# Nanobody variants against Snaclec 27

Target, Snaclec 27 from Echis ocellatus: DQECPPGWSSHEGHCYKVFSEYKTWVDAEQYCTEQENGGHLVSFHNREEVDFVVKLGYTILKADIVWIGLRDFWRECHWEWSNGAQLDYKGWSDEPNCFIVYTVGNKWLHRKCSSTQQFVCKSPA

Starting nanobody: QLQLVESGGGLVQAGGSMRLSCAASRNIEFLYRGWHRQAPGKQRELVAKILGEMVGAADSVKGRFTISRDNTKNTVYLQMNSLKVEDTAVYYCAALEGFNGKQYWGQGTQVTVSS

A model of the two together, with the target as the first chain:
Amino acid sequence: DQECPPGWSSHEGHCYKVFSEYKTWVDAEQYCTEQENGGHLVSFHNREEVDFVVKLGYTILKADIVWIGLRDFWRECHWEWSNGAQLDYKGWSDEPNCFIVYTVGNKWLHRKCSSTQQFVCKSPA
Amino acid sequence: QLQLVESGGGLVQAGGSMRLSCAASRNIEFLYRGWHRQAPGKQRELVAKILGEMVGAADSVKGRFTISRDNTKNTVYLQMNSLKVEDTAVYYCAALEGFNGKQYWGQGTQVTVSS
């Protein structure tokens, strides 16, 4: 098993840490890069990884929402729910959207990148 | 490496329907996925997108095209209804991964709508 820095949790060859600080998406991404070599906001490649990170966020911080490492690069279309329900436009602006995951329901949503959220960093072990 | 392969294109009459499929070489459930198209002499444009339970469609196709997926088959679909001649294009499947938006593209499938 690869060693992770103190305070980071190991999973499948990577290290993860949930941060309680509230940061904009850009500031959170920068912070992750400064914490460990190769660090970034968390990305997901399978359900087991999502489950691990969500549990980590819920268990340690009791955080409802955390930034993930994904930005809305294809903004030409408006988002809506696949089930036909209207998406909440209350925070909508011309600013780019960034993505979050709910730690309780394992659901994906978007928020203005300029808002502040808790976050999860991921680095290679 | 992620490989994307489109299928399902061909010739269809205006007003008809067609479904495109995009098969991926691995699990893409958590990727930001979309369909783009490029008509001759025009720039490639986004047609529809999906992330988790959120979807979107370009205004020119809204109400006619529906993006969906089957994560157990690592496949994304584009259901195209009420097709118009101007929908004629090569359709490309794409996926975005990670913080920097690394993009993966298929080689495309031709859709031709005859009047």
């Amino acid at each position: 098993d690869q060693e992770c820095p103190p305070g980071w949790s190991s999973h499948e060859g990577h290290c993860y840490k949930v941060f309680s600080e509230y940061k904009t998406w850009v500031d959170a991404e920068q912070y992750c890069t400064e914490q460990e070599n190769g660090g970034h906001l968390v990305s997901f490649h399978n359900r087991e990884e999502v489950d691990f990170v969500v549990k980590l966020g819920y268990t340690i911080l009791k955080a409802d929402i955390v930034w993930i490492g994904l930005r809305d690069f294809w903004r030409e279309c408006h988002w809506e729910w696949s089930n036909g329900a209207q998406l909440d436009y209350k925070g909508w602006s011309d600013e780019p959207n960034c993505f979050i995951v709910y730690t309780v329901g394992n659901k994906w949503l978007h928020r203005k990148c300029s808002s502040t959220q808790q976050f999860v960093c991921k680095s290679p072990a | 490496q992620l490989q994307l392969v489109e299928s399902g294109g061909g010739l269809v009459q205006a007003g008809g329907s067609m479904r495109l499929s995009c098969a991926a070489s691995r699990n893409i459930e958590f990727l930001y996925r979309g369909w783009h198209r490029q008509a001759p002499g025009k720039q490639r444009e986004l047609v529809a997108k999906i992330l988790g339970e959120m979807v979107g469609a370009a205004d020119s196709v809204k109400g006619r095209f529906t993006i969906s997926r089957d994560n157990t088959k690592n496949t994304v679909y584009l259901q195209m209804n009420s097709l118009k001649v101007e929908d004629t294009a090569v359709y490309y499947c794409a996926a975005l991964e990670g913080f920097n938006g690394k993009q993966y593209w298929g080689q495309g499938t031709q859709v031709t709508v005859s009047s």

The site centred on a target loop rich in aromatic residues, L70 to S82, flanked by target F99 and W108 and a patch around target R47. Numbering is sequential along each chain, with no antibody scheme, and residues belong to the binder unless marked as the target's. None of these binders was made or assayed; all structures and outcomes were computed.

Variant 1. F30→Y + E53→Y changed a CDR1 ring lying against target F44, N46, R47, V50 and W108, and a CDR2 glutamate hydrogen-bonded to target S82. Predicted binding was worse than that of the incumbent, the starting design. No reliable pose emerged, so neither swap could be singled out.

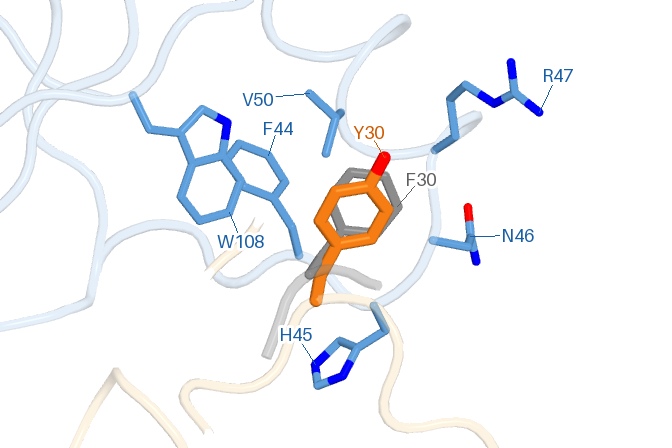
F30→Y beside target F44, R47, V50 and W108, with the old side chain gray, the new one orange and target residues blue. The close-ups each come from a single predicted structure, whose polar contacts are dashed; some don't hold up in repeat predictions, and the text doesn't count them.

Variant 2. L51→I + E53→L reshaped a leucine nestled among target L70, W79, F99 and W108, and removed the acid beside target S82. The pair was predicted to make the binder inferior to the incumbent. Its placement was uncertain, but isoleucine branches closer to the backbone and may have fitted that hydrophobic patch less well.

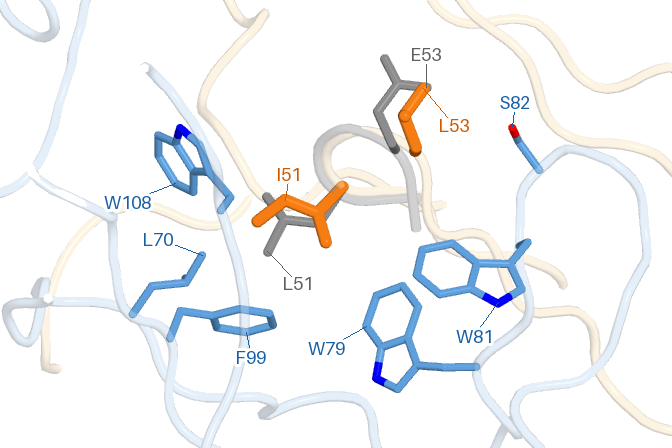
L51→I + E53→L with target L70, W79, S82 and W108.

Variant 3. F30→N + R33→H + V55→L altered the CDR1 ring, an arginine grazing target W74, and a valine whose backbone paired with that of target E80. In predicted binding, the advantage went to the incumbent. The new contacts were unresolved, though a small, polar asparagine would probably cover less of target V50 and W108.

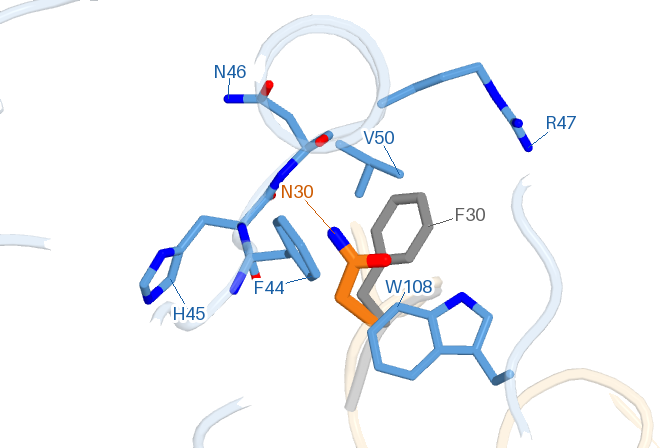
F30→N overlaid on the earlier pose, near target F44, V50 and W108.

Variant 4. E53→G + M54→I changed the partner of target S82 and a methionine reaching target W79, W81, L87 and F99. Judged against the incumbent, the swaps diminished predicted binding. No dependable pose was found; glycine may have loosened CDR2, or isoleucine may have lacked methionine's reach.

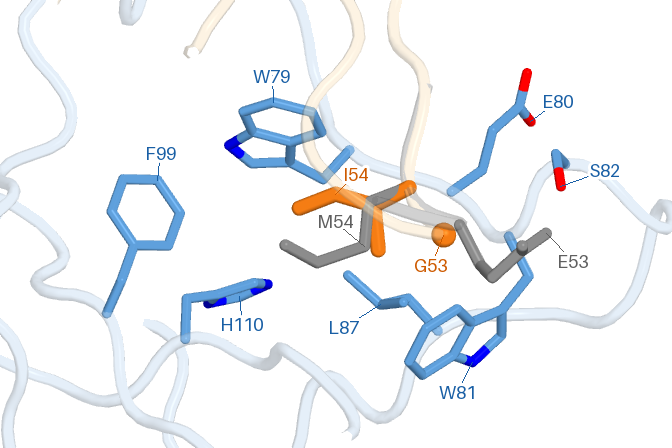
E53→G + M54→I overlaid on the earlier pose, near target W79, W81 and S82.

Variant 5. G34→M + K49→F + E97→L replaced a glycine close to target W74, a lysine salt-bridged to target D72, and a glutamate hydrogen-bonded to target H45. Computed binding was far worse than the incumbent's. The geometry stayed unsettled, but phenylalanine can reproduce neither the salt bridge nor lysine's hydrogen bonds to the backbone of target W74 and C77, a likely cost.

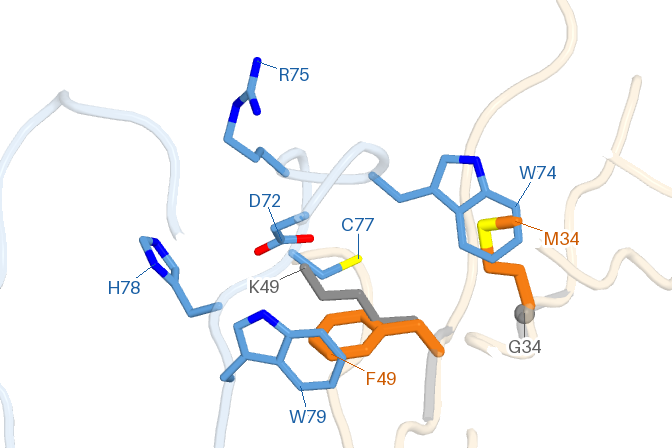
G34→M + K49→F overlaid on the earlier pose, near target D72, W74 and C77.

Variant 6. F30→I + V55→T exchanged the ring against target W108 and the valine resting on target S82. As modelled, this made the binder inferior to the incumbent. With no trustworthy pose, lost aromatic surface and threonine's added polarity both remained possible causes.

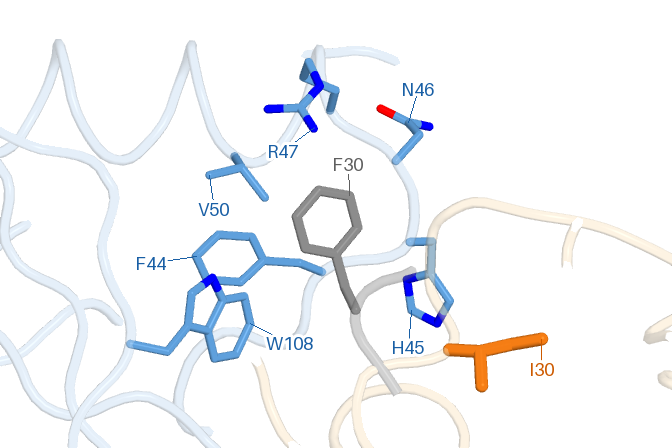
F30→I overlaid on the earlier pose, near target F44, R47 and W108.

Variant 7. V55→T + G56→A altered the same valine and a glycine skimming target C77, H78 and W79. The binding prediction favored the incumbent. The variant could not be placed reliably; either swap might have disturbed the backbone pairing with target E80.

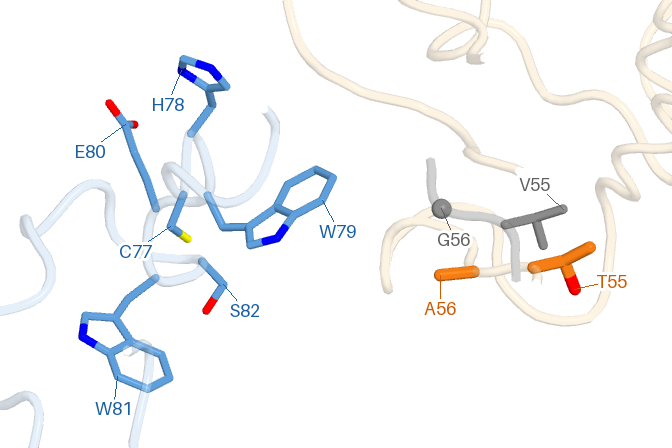
V55→T + G56→A along target C77 to S82.

Variant 8. E29→I + A58→V replaced the glutamate salt-bridged to target R47 and an alanine brushing target C77. Relative to the incumbent, the pair reduced computed binding. No firm pose resulted, but losing the charge opposite that arginine was a plausible cause.

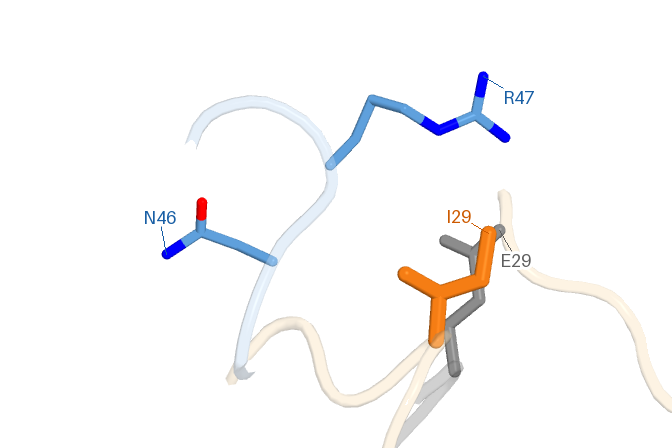
E29→I beside target N46 and R47.

Variant 9. F30→Q + V55→Y changed the ring on target V50 and W108 and the valine beside target E80 and S82. Predicted binding was far worse than that of the incumbent. Contacts could not be assigned. Every replacement of F30 had lost ground, suggesting a preference for phenylalanine, although none was tried alone.

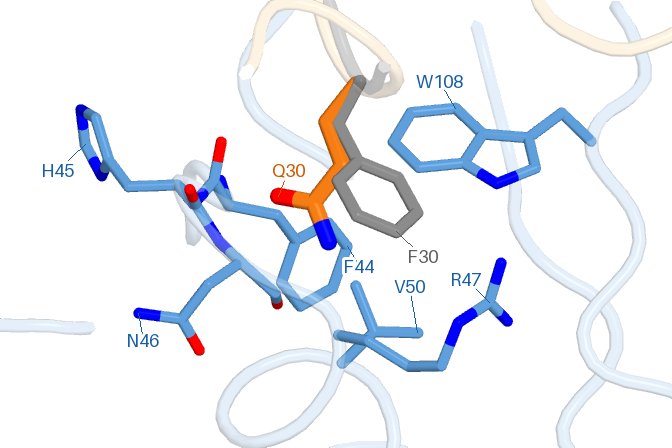
F30→Q overlaid on the earlier pose, near target F44, V50 and W108.

Variant 10. G52→L + A57→V enlarged two CDR2 residues, a glycine with no persistent contact and an alanine at the edge of target C77 and H78. The pair was predicted to make the binder superior, and this variant became the incumbent. L52 settled against target W108 while V57 stayed peripheral. Elsewhere, binder F99 gained target W25, M54 lost target H110, and E97 lost its hydrogen bond to target H45. Covering more of the tryptophan probably helped, though the swaps were not separated.

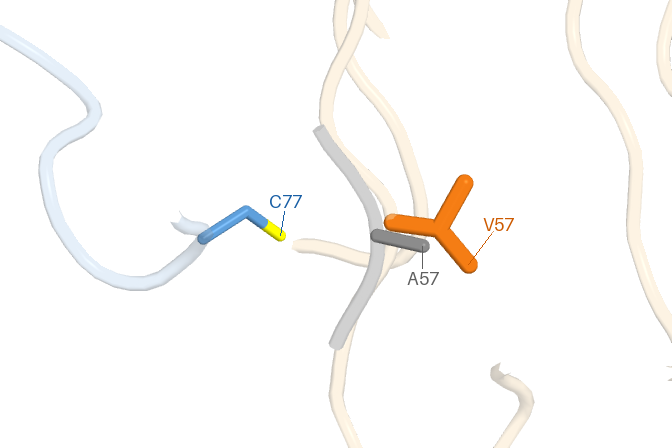
A57→V beside target C77.

Variant 11. L31→K + G34→R put positive charges into CDR1, replacing a leucine without lasting target contact and the glycine near target W74. In computed binding, the incumbent held a large advantage. No clear pose emerged; arginine may have been too bulky there, as methionine may have been earlier.

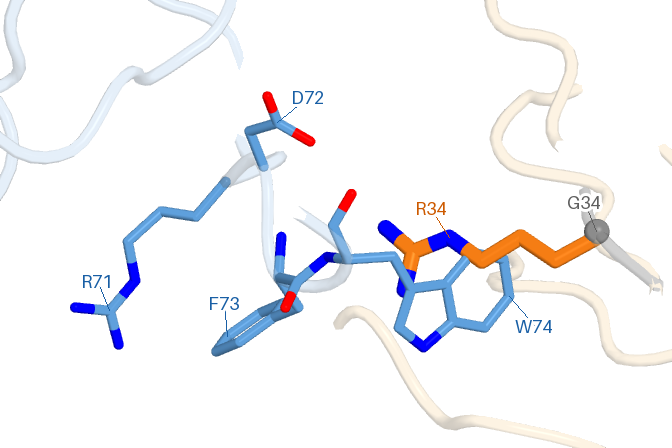
G34→R overlaid on the earlier pose, near target R71 to W74.

Variant 12. M54→F + E97→G + N100→G changed the methionine on the patch around target W79 and W81, and trimmed two CDR3 residues: E97, now without a stable partner, and N100, which grazed target F73. Judged against the incumbent, the swaps improved predicted binding, and all were carried forward. F54 kept target W79, W81 and L87 but reached less widely, while both glycines made only glancing contact. Binder F99 moved from target W25, E29 and G69 to target K122 and S123, and R26 met target H45. The glycines may have let CDR3 settle differently.

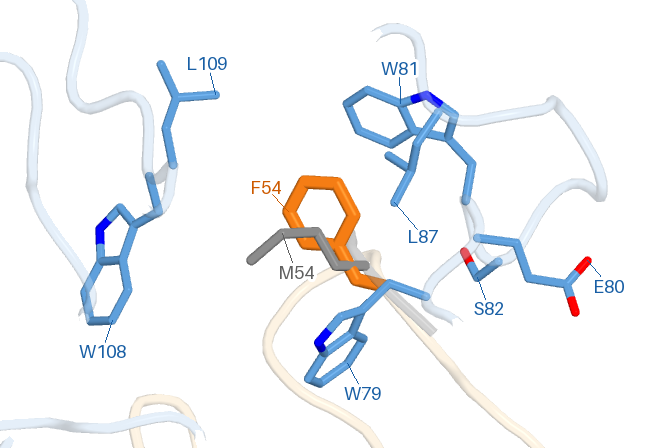
M54→F among target W79, W81 and L87.

Variant 13. Y32→K + K49→I + G97→L replaced the tyrosine and lysine that both bonded to target D72 and the backbone of target W74, plus a glycine near target S43, G69 and L70. Modelled binding was far worse than the incumbent's. The pose was indeterminate; likely costs included losing the K49 salt bridge and placing a charge among hydrophobic residues at position 32.

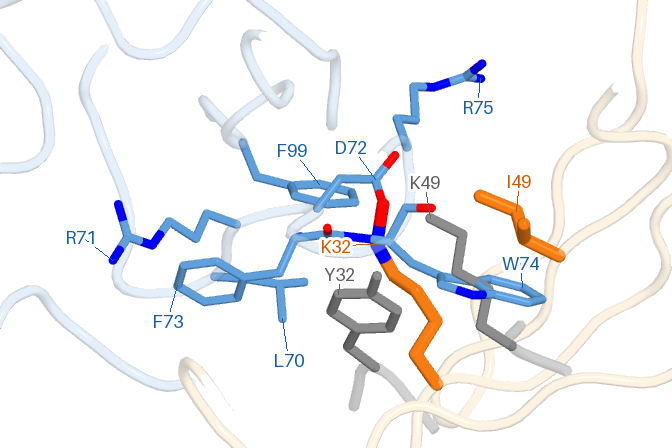
Y32→K + K49→I with target L70, D72, W74 and F99.

Variant 14. Y32→F + V55→T removed the hydroxyl from a ring set among target L70, D72, W74, W79 and F99, and altered the valine on target S82. The resulting binder was predicted to be far inferior to the incumbent. No reliable contacts were available to explain it. Lost hydrogen bonds may have mattered, but every variant carrying T55 had fared poorly.

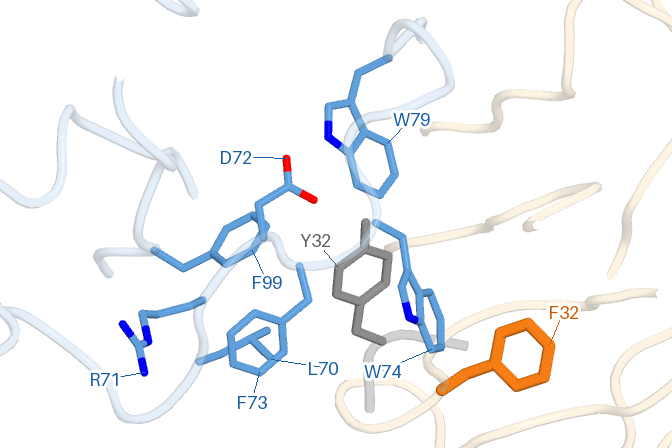
Y32→F overlaid on the earlier pose, near target D72, W74 and W79.

Variant 15. Y32→I + F54→M replaced the same tyrosine and restored methionine where the ring had met target W79, W81 and L87. In predicted binding, the advantage went to the variant, which became the incumbent. I32 kept the tyrosine's packing partners without its hydrogen bonds, so those were apparently dispensable here. M54 lay against target W79, W81 and F99. Hydrogen bonds formed from E53 to target S82 and from Q103 to target W74, and binder F99 reached target G39. Either swap could have improved the fit.

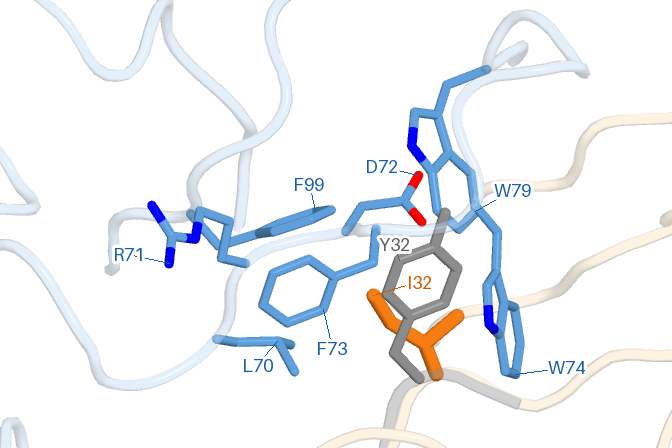
Y32→I among target L70, D72, W74, W79 and F99.

Variant 16. R33→Y + G100→R + Q103→S changed residues lightly touching target W74 and H40, respectively, and the glutamine hydrogen-bonded to target W74. Against the incumbent, they greatly diminished computed binding. S103 lost that bond, Y33 and R100 only skimmed the target, and binder F99 left target G39 and K122. New contacts from F30 to target H45 and from K49 to the backbone of target E76 apparently did not offset the disturbance to CDR3.

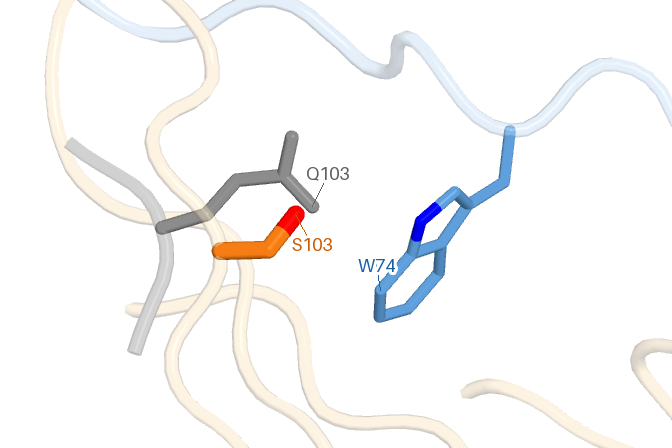
Q103→S beside target W74.

Variant 17. K49→W + M54→K replaced the lysine paired with target D72 and the methionine on target W79, W81 and F99. Predicted binding was far worse than that of the incumbent. W49 held no stable contact, K54 merely brushed target H110, and I32 and L46 lost target D72 and C77, respectively. The chemistry was probably mismatched twice, with a bulky ring at an acidic site and a charge at a hydrophobic one.

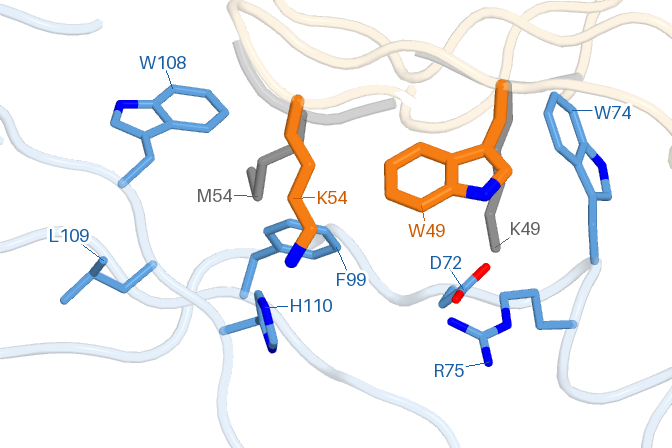
K49→W + M54→K with target D72, W74, F99 and H110.

The best design was variant 15: QLQLVESGGGLVQAGGSMRLSCAASRNIEFLIRGWHRQAPGKQRELVAKILLEMVGVADSVKGRFTISRDNTKNTVYLQMNSLKVEDTAVYYCAALGGFGGKQYWGQGTQVTVSS

It carried Y32→I + G52→L + A57→V + E97→G + N100→G. Its predicted binding was far better than that of the start, with moderate confidence in the modelled interface.

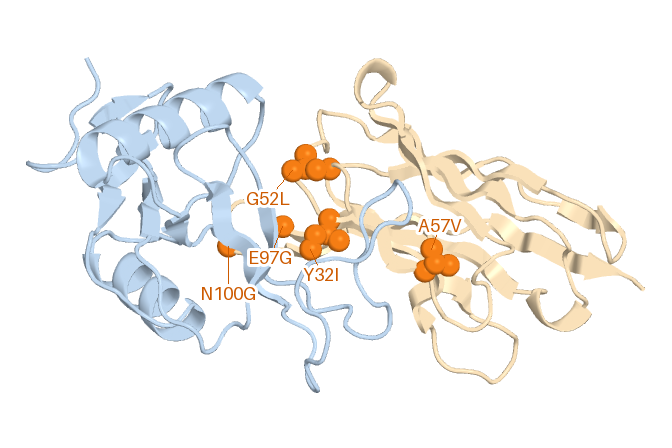
The final complex, with the target pale blue, the binder pale orange and side chains that differ from the start as orange spheres.

The predictions favored a hydrophobic core of I32, L51, L52 and M54 over target L70, W74, W79, W81, F99 and W108, with F30 on the adjoining patch. Around it, they favored salt bridges from K49 to target D72 and from E29 to target R47, backbone pairing of E53 and V55 with target S82 and E80, and a hydrogen bond from Q103 to target W74. In CDR3, glycines at 97 and 100 accompanied the packing of binder F99 against target K122 to P124.

They disfavored replacing F30, K49, E53 or V55, adding bulk at position 34, and putting lysine at 32 or 54. Because every variant combined swaps, these preferences for individual positions remained inferences.